# Mutating a minibinder against a 2'-5' RNA ligase family protein

The target is a 2'-5' RNA ligase family protein from Bacteroidota.

Target sequence: MNDAPLILTLMLDDASQQYFNQLRTAHFPPERNYLDAHLTLFHNLPAHEAQIVKDIEFAAINQTTMQLQIKAVKSIGSGVAFDIECMQLKQLHNYLQQLWQPWLIPQDKQKLWPHITIQNKVTHDAAMLLKAQLENDFESFEATGTGLALFEYRGGPWEFVREFKFGT

Starting binder: LSPKMREFFETLLDLYERGDEDAALDQVANFHYANNDGDEDDEESSAVAAALGRLTSRDLRMLTEAVARGDDLAAVIEEIIQ

A model of the two together, with the target as the first chain:
């Protein structure tokens, strides 16, 4: 099969999205930065399964907006990510993971660590420097998860397909 | 290697060979942090903890740096699992 796999992310409120995008633009190598900041839930969903979209629609309409705790800054080896805490997000991810078991690749079967990467593909020393800079004045804060977004993987860049707003 | 660790490394190599560097880097980070939050004492948690006991912070750094540089990831994995 030659169809591009689908990627599912959590949508953020506009202010939080803008905040993480600004950090990613500042700290991600520009030649290697194809994407806005994002919180990935699934990396490789089958494009041919119409049930995937139906399940996302059902999950989103029955989910209220989520409060995300931006808990800490973490090294990811060659970069930096924000550590996100949200029980509702982990519950939603686990629910979809159980529904989709026969279609998931091994990467998507692991326990979710919710995070938003703002830097990658740099030296370890650069990552540790940024981590220290951010930690110097860091206080945990909140963001809002507002829906789910679906993309196609295009060999580096992602192509937006559709958004699914949470219910109120 | 446990079946879970073999599957992790096979997935990582496949993502890297396909050129999906972002997914490969995310695979390493997620595997490390999802399984190190400190909750334990059931059979599944014990099996995950044992698998993680074979990866150190140095090993995870070596993997993420290898992906970021485009180095021979298979050679790095072989060094780690010896």
């Amino acid at each position: 099969m030659n169809d591009a796999p689908l990627i599912l992310t959590l949508m953020l409120d506009d202010a939080s999205q803008q905040y993480f995008n600004q950090l990613r633009t500042a700290h991600f190598p520009p030649e290697r930065n194809y994407l806005d900041a994002h919180l990935t839930l699934f990396h490789n969903l089958p494009a041919h399964e119409a049930q995937i979209v139906k399940d996302i629609e059902f999950a989103a309409i029955n989910q209220t907006t989520m409060q995300l705790q931006i808990k800490a800054v973490k090294s990811i080896g060659s970069g930096v990510a924000f550590d996100i805490e949200c029980m509702q997000l982990k519950q939603l991810h686990n629910y979809l993971q159980q529904l989709w078991q026969p279609w998931l690749i091994p990467q998507d079967k692991q326990k979710l660590w919710p995070h938003i990467t703002i830097q990658n593909k740099v030296t370890h020393d650069a990552a540790m420097l940024l981590k220290a800079q951010l930690e110097n004045d860091f206080e945990s804060f909140e963001a809002t998860g507002t829906g789910l977004a679906l993309f196609e993987y295009r060999g580096g860049p992602w192509e937006f397909v559709r958004e699914f707003k949470f219910g109120t | 290697l446990s079946p879970k660790m073999r599957e992790f490394f096979e997935t990582l190599l496949d993502l890297y060979e396909r050129g999906d560097e972002d997914a490969a880097l995310d695979q390493v980070a997620n595997f490390h942090y999802a399984n190190n939050d400190g909750d334990e004492d059931d059979e599944e948690s014990s099996a995950v903890a044992a698998a993680l006991g074979r990866l150190t912070s140095r090993d995870l750094r070596m993997l993420t740096e290898a992906v970021a540089r485009g180095d021979d990831l298979a050679a790095v994995i072989e060094e780690i699992i010896q």

Every structure and every verdict on binding here comes from prediction rather than measurement.

## Round 1: D22E

D22E seems to hurt predicted binding badly. In the starting design, binder Asp22, on helix 2, forms a salt bridge with target Lys121. Glutamate keeps the charge and adds one methylene, yet the variant cannot be placed reliably on the target. Charge alone is apparently insufficient, and length may matter. The binder keeps Asp22.

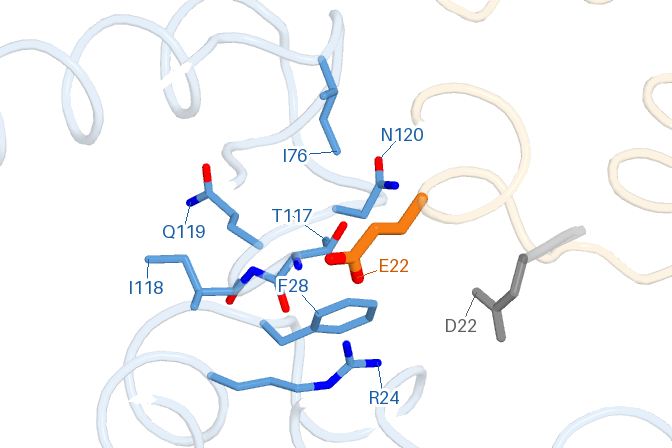
D22E laid onto the earlier pose, with the old side chain gray, the new one orange and target residues, including Thr117, Gln119 and Asn120, blue. Here and below, any dashes link polar atoms that lie close in one sampled model; only those that persist from model to model count as bonds in the text.

## Round 2: L15K/Y33F/E65A

With L15K/Y33F/E65A included, the binder is expected to fall far short of the starting design. Binder Tyr33 rests against target Lys74 and Trp113 and hydrogen-bonds to the Ser75 backbone, while binder Leu15 and Glu65 only graze the target. Losing the tyrosine hydroxyl could be costly, but no dependable complex emerges and the three mutations cannot be separated. All are dropped.

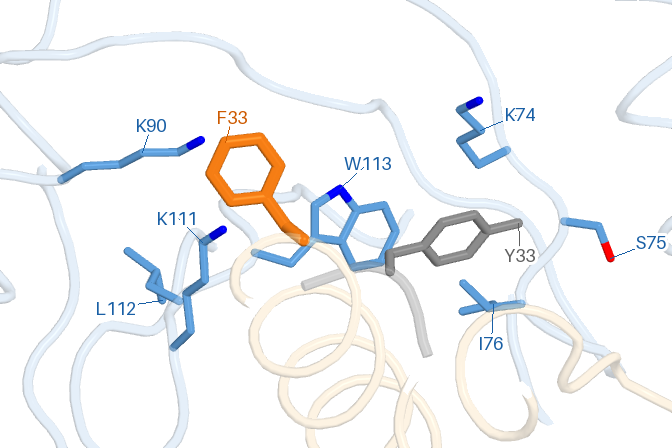
Y33F laid onto the earlier pose, near target Lys74, Ser75 and Trp113.

## Round 3: L25V/A29L

The L25V/A29L variant is predicted to show much weaker binding than the starting design. Binder Leu25 lies against target Lys121, and binder Ala29, one turn along, against target Ile76. Valine suits helices less well than leucine, and a leucine at position 29 may crowd the interface. Both ideas are conjecture, since the variant's placement is uncertain. Neither mutation stays.

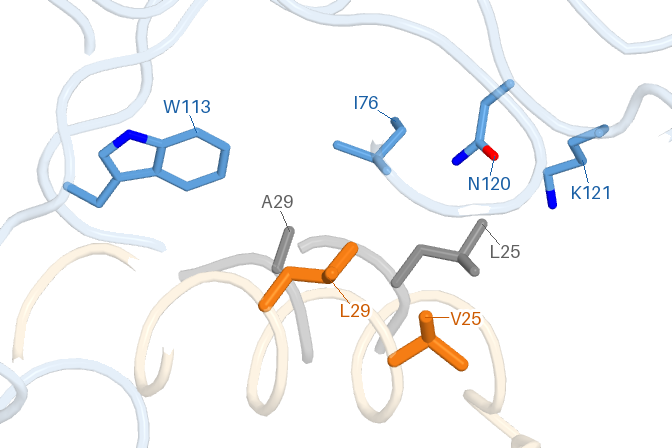
L25V/A29L with target Ile76, Trp113, Asn120 and Lys121.

## Round 4: D22H/L25F/Y33F

Computed against the starting design, D22H/L25F/Y33F is strongly negative for binding. It removes an acid paired with target Lys121, puts a bulky ring beside that lysine, and again deletes the hydroxyl of binder Tyr33. With no trustworthy bound structure, any of these could be responsible, and the starting design stands.

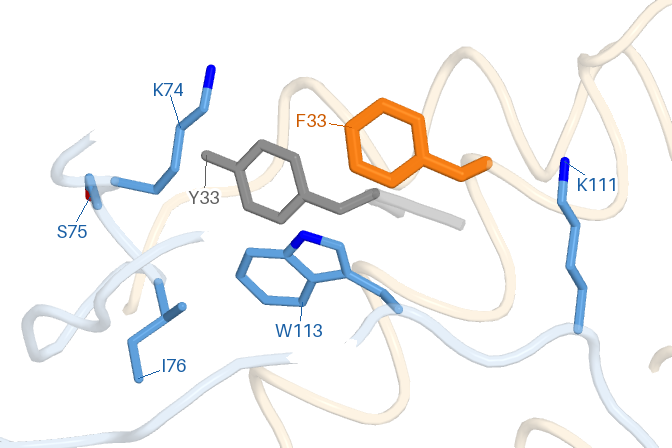
Y33F laid onto the earlier pose, beside target Lys74, Ile76 and Trp113.

## Round 5: D26E/N30F/Y33F

Where D26E/N30F/Y33F is made, modelled affinity slips below that of the starting design. Binder Asp26 hydrogen-bonds to target His43 and His115, whereas glutamate bonds only to His115. The two phenylalanines still touch target Trp113 but give up hydrogen bonds to the target backbone at Lys111, Trp113 and Ser75. The binder shifts, its His32 picking up target Ser75 while its Asp22 loses the salt bridge. The new contacts apparently fail to repay those lost, and the set is discarded.

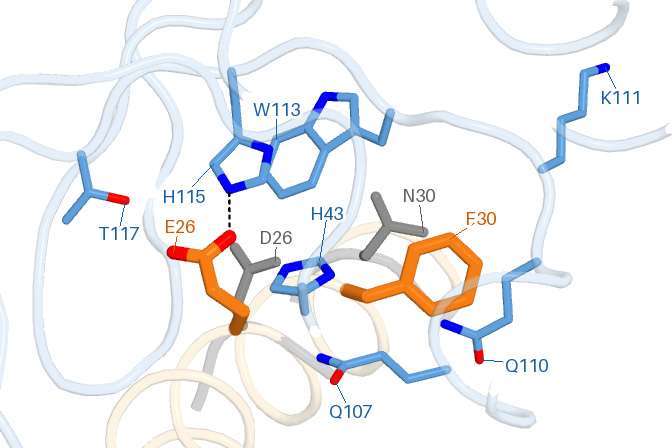
D26E/N30F with target His43, Gln110, Trp113 and His115.

## Round 6: L15T/Y33W

The L15T/Y33W variant is predicted to bind far less tightly than the starting design. Binder Leu15 only brushes target Gln107, so suspicion falls on binder position 33, where tryptophan may fit poorly between target Lys74 and Trp113. No convincing pose is available to check this, and neither mutation is kept.

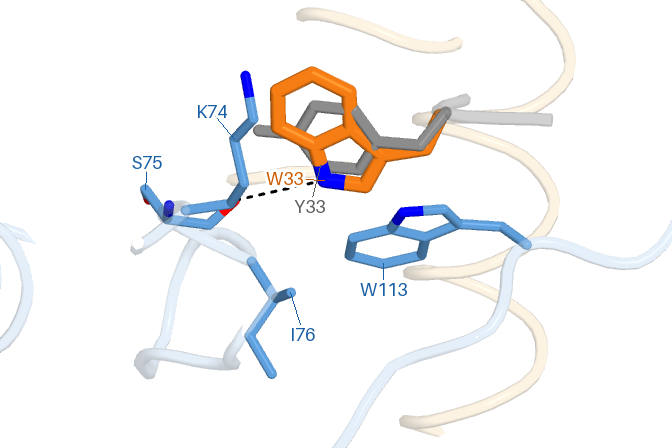
Y33W with target Lys74, Ser75, Ile76 and Trp113.

## Round 7: L25D

L25D seems to help predicted binding. Binder Leu25 merely leans on target Lys121, whereas aspartate forms a salt bridge with it. The binder also repositions: its Asp22 leaves that lysine to hydrogen-bond with target Tyr34, its Gly19 backbone bonds to target Tyr153, and its Ala23 meets target His43. Some contacts go, including the bond from binder Asn30 to the backbone of target Lys111.

A plausible reading is that the new acid takes over the lysine and frees its neighbor for another partner. The L25D variant becomes the best design so far.

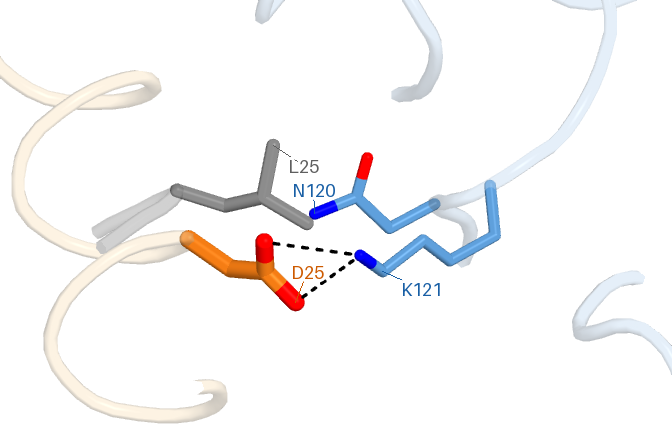
L25D with target Asn120 and Lys121.

## Round 8: D25L/A29V/H32Y

As long as it carries D25L/A29V/H32Y, the binder is expected to underperform the best design so far by a wide margin. Restoring leucine removes the new salt bridge to target Lys121, while the other mutations enlarge side chains facing target Ile76. The reversal is a natural suspect after round 7, but the variant has no reliable pose. The set is dropped.

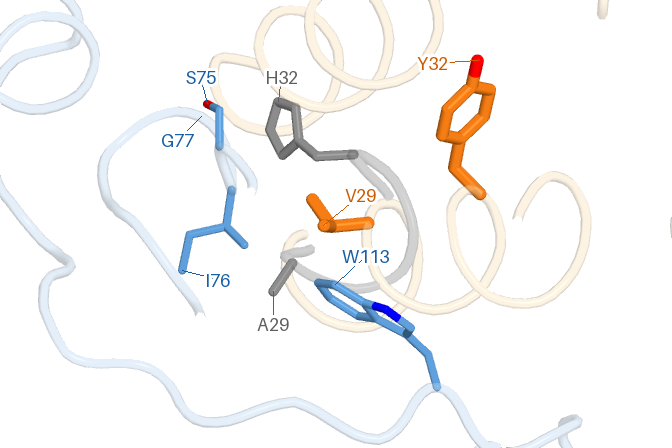
A29V/H32Y with target Ser75, Ile76, Gly77 and Trp113.

## Round 9: Q27H

The Q27H variant is expected to show weaker binding than the best design so far. Binder Gln27 hydrogen-bonds to target Gln107 and Gln110, and histidine retains only the bond to Gln110. Elsewhere, binder Leu15 loses target Gln107 and binder Asp22 loses target Tyr34. A flexible amide probably fits this polar patch more easily than a ring, and the binder keeps Gln27.

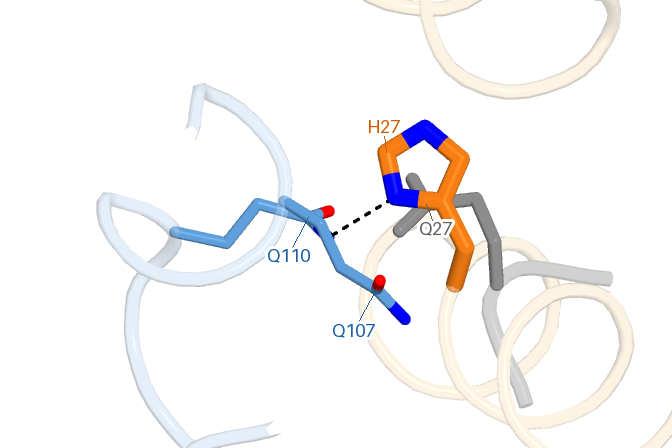
Q27H with target Gln107 and Gln110.

## Round 10: R18K/D25L/H32Y

Set against the best design so far, R18K/D25L/H32Y has a sharply negative computed effect on binding. Binder position 18 lets go of target Ile105, and position 32 of target Ile76 and Gly77. With binder Leu25 back, the contacts gained in round 7 vanish and binder Asp22 returns to target Lys121. This suggests that Asp25 helps set the binder's pose, though the other mutations may share the blame. None is retained.

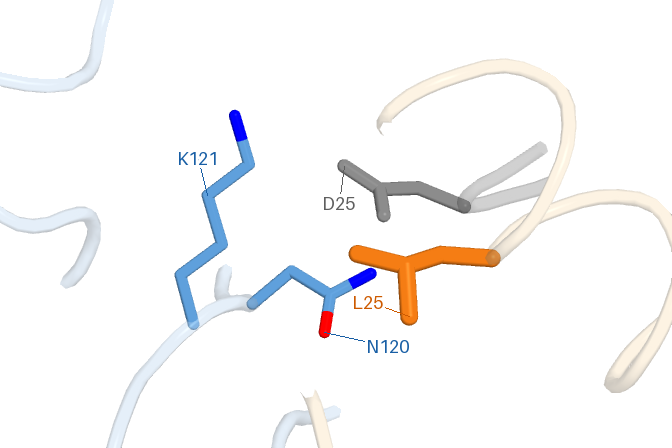
D25L with target Asn120 and Lys121.

## Round 11: H32Y/L55M

With H32Y/L55M, predicted affinity climbs above that of the best design so far. Binder Tyr32 covers target Ile76 and Gly77, as histidine did, and extends to Ser75. Binder Met55 makes a backbone hydrogen bond to target Ser78, where leucine had no lasting contact, and binder Arg54 settles against target His124.

Both earlier variants with H32Y also lacked binder Asp25, so the larger ring may need the pose that this acid supports. Neither mutation is tested alone, and both carry forward.

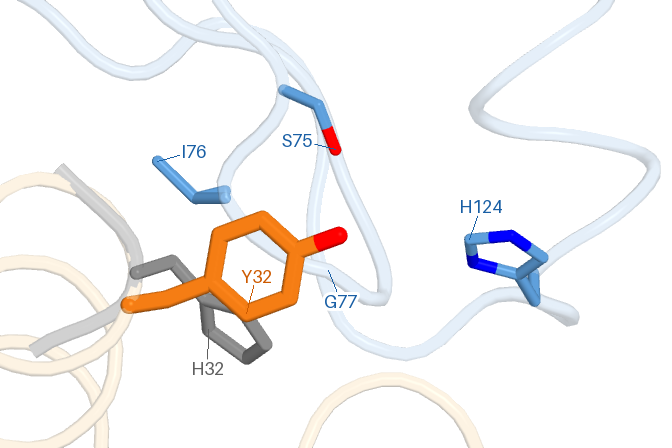
H32Y with target Ser75, Ile76, Gly77 and His124.

## Round 12: D25Q/A29V/D37K

As modelled, the D25Q/A29V/D37K variant binds much less tightly than the best design so far. Two salt bridges disappear: binder Asp25 with target Lys121, and binder Asp37 with target Lys74. Binder Val29 reaches target Trp113 and His115 as well as Ile76, but touching more residues need not mean fitting better. Lost charge pairing is a likely cause, and the set is discarded.

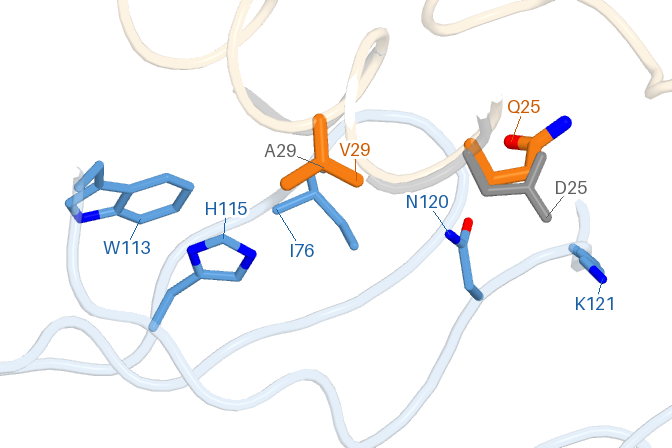
D25Q/A29V with target Ile76, Trp113, His115 and Lys121.

## Round 13: L15I/Y33N/D71E

L15I/Y33N/D71E appears to improve predicted binding over the best design so far. Binder Asn33 hydrogen-bonds to target Lys74, which tyrosine only rested against, and still contacts target Trp113. Binder Ile15 stays on target Gln107, and binder position 71 makes no stable contact before or after. Binder Asp22 gains a bond to target His38, although binder Gln27 loses one to target Gln107.

A small polar group may suit the lysine better than an aromatic ring, but the credit cannot be divided. All three mutations are kept.

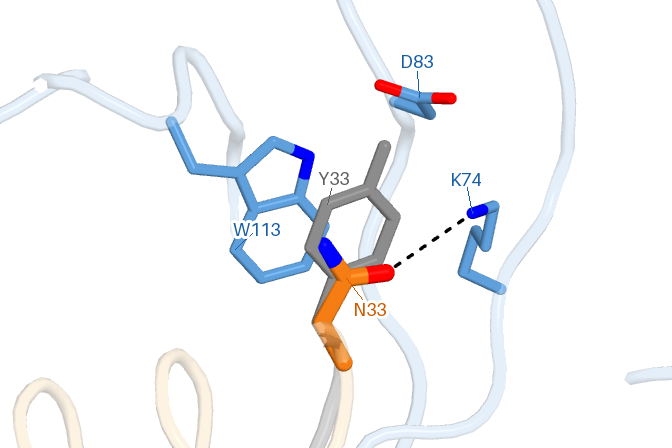
Y33N with target Lys74, Asp83 and Trp113.

## Round 14: A29S

With A29S included, predicted binding tracks the best design so far closely. Serine sits against target Ile76 just as alanine does, and its hydroxyl finds no hydrogen-bond partner on the target. The position seems to tolerate this small addition without benefiting, so the binder keeps Ala29.

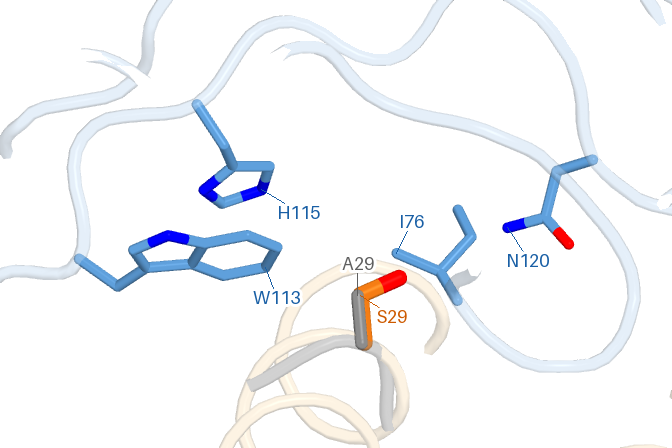
A29S with target Ile76, Trp113, His115 and Asn120.

## Round 15: R18Q/A29Q/S57L

The R18Q/A29Q/S57L variant is predicted to show far weaker binding than the best design so far. Binder Gln18 hydrogen-bonds to target Asn44, and binder Gln29 to target His115 and Thr117. Meanwhile, target Lys121 loses its hydrogen bond with binder Ser57 and its packing with binder Glu21, but gains a bond to the binder's Gly53 backbone. These mixed changes do not explain so large a drop. None of the mutations stays.

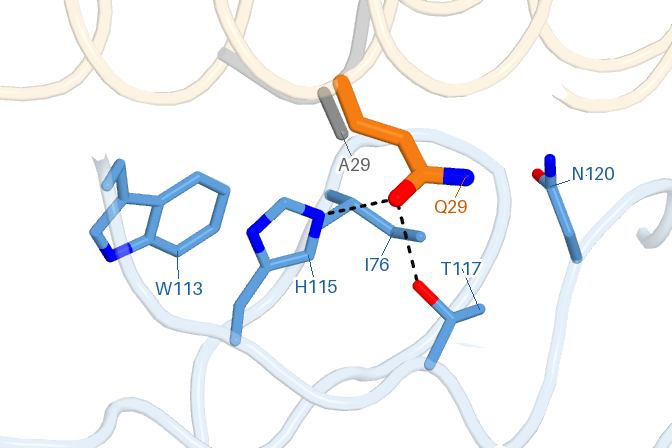
A29Q with target Ile76, His115 and Thr117.

## Round 16: D22R

Compared with the best design so far, D22R is computed to be very unfavorable for binding. Binder Asp22 now hydrogen-bonds to target His38, makes a backbone hydrogen bond with target Tyr34, and nestles against target Leu35 and Trp158. Arginine reverses the charge and is much longer, and no credible complex results. Together with round 1, this suggests a site suited to a short acid. The aspartate remains.

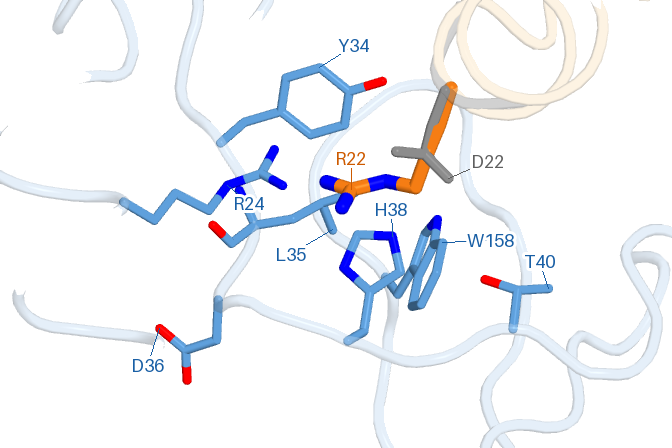
D22R laid onto the earlier pose, among target Tyr34, Leu35, His38 and Trp158.

## Round 17: A23E

Where A23E is made, expected affinity falls below that of the best design so far. Binder Glu23 keeps alanine's contact with target His43 and its backbone hydrogen bond with target Gln107, and adds packing on that glutamine. However, binder Ile15 loses target Gln107, and binder Arg18 loses target Asn44. The longer side chain may displace its neighbors, and it is not kept.

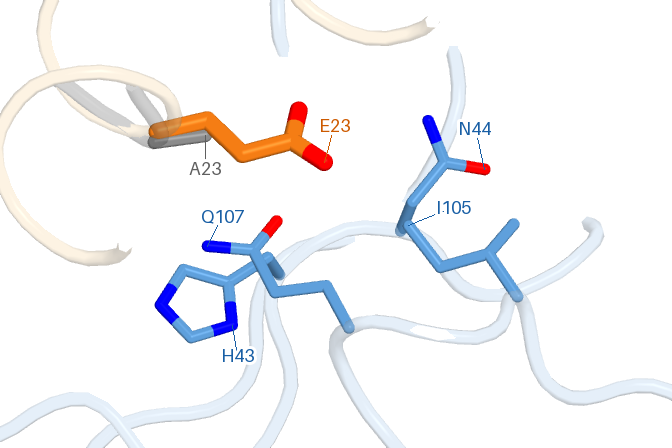
A23E with target His43, Asn44, Ile105 and Gln107.

## Round 18: R18I/D20S/Y32P

The R18I/D20S/Y32P variant is modelled as binding far less tightly than the best design so far. All three binder positions touch the target: Arg18 at target Asn44, Asp20 at target Tyr153, and Tyr32 along target Ser75 to Gly77. Proline also lacks a backbone NH and may disrupt helix 2, but the variant's placement is too uncertain to assign a cause. The set is dropped.

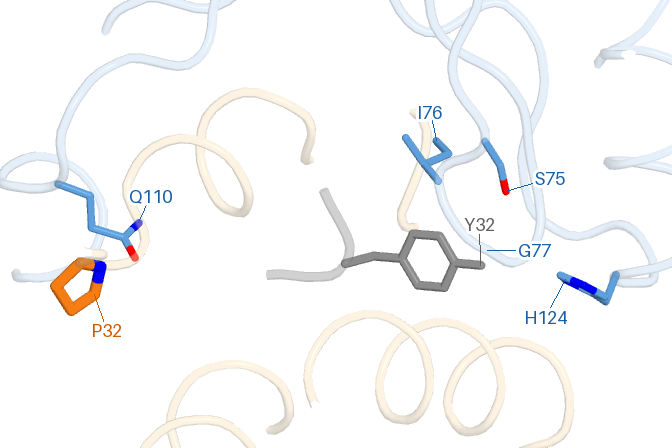
Y32P laid onto the earlier pose, near target Ser75, Ile76 and Gly77.

## The final design

The best design overall comes from round 13 and carries L15I/L25D/H32Y/Y33N/L55M/D71E. It is predicted to bind far better than the start, with a confidently modelled interface.

Final sequence: LSPKMREFFETLLDIYERGDEDAADDQVANFYNANNDGDEDDEESSAVAAALGRMTSRDLRMLTEAVARGEDLAAVIEEIIQ

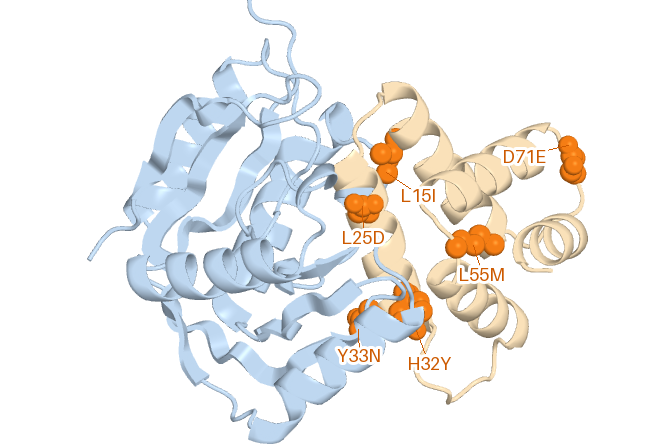
The whole final complex, with the target pale blue, the binder pale orange and side chains that differ from the start as orange spheres.

## What this target wants from a binder

The predictions favor an interface carried by an acidic helix 2. Binder Glu21 and Asp25 pair with target Lys121, and L25D is the only mutation that helps on its own. Single mutations also support a short acid at binder position 22, a small residue at 23 and glutamine at 27, while alanine and serine serve about equally at 29.

Less certain, because they rest on combined mutations, are binder Asp26 between target His43 and His115, binder Tyr32 across target Ser75 to Gly77, and binder Asn33 beside target Lys74.

The predictions argue against lengthening binder residues 22 or 23 and against removing the acid at 25. Variants with anything larger than serine at 29, proline at 32, or phenylalanine or tryptophan at 33 also fare poorly, though always alongside other mutations. Overall, they favor side chains matched to their site in size and charge over those that simply touch more of the target.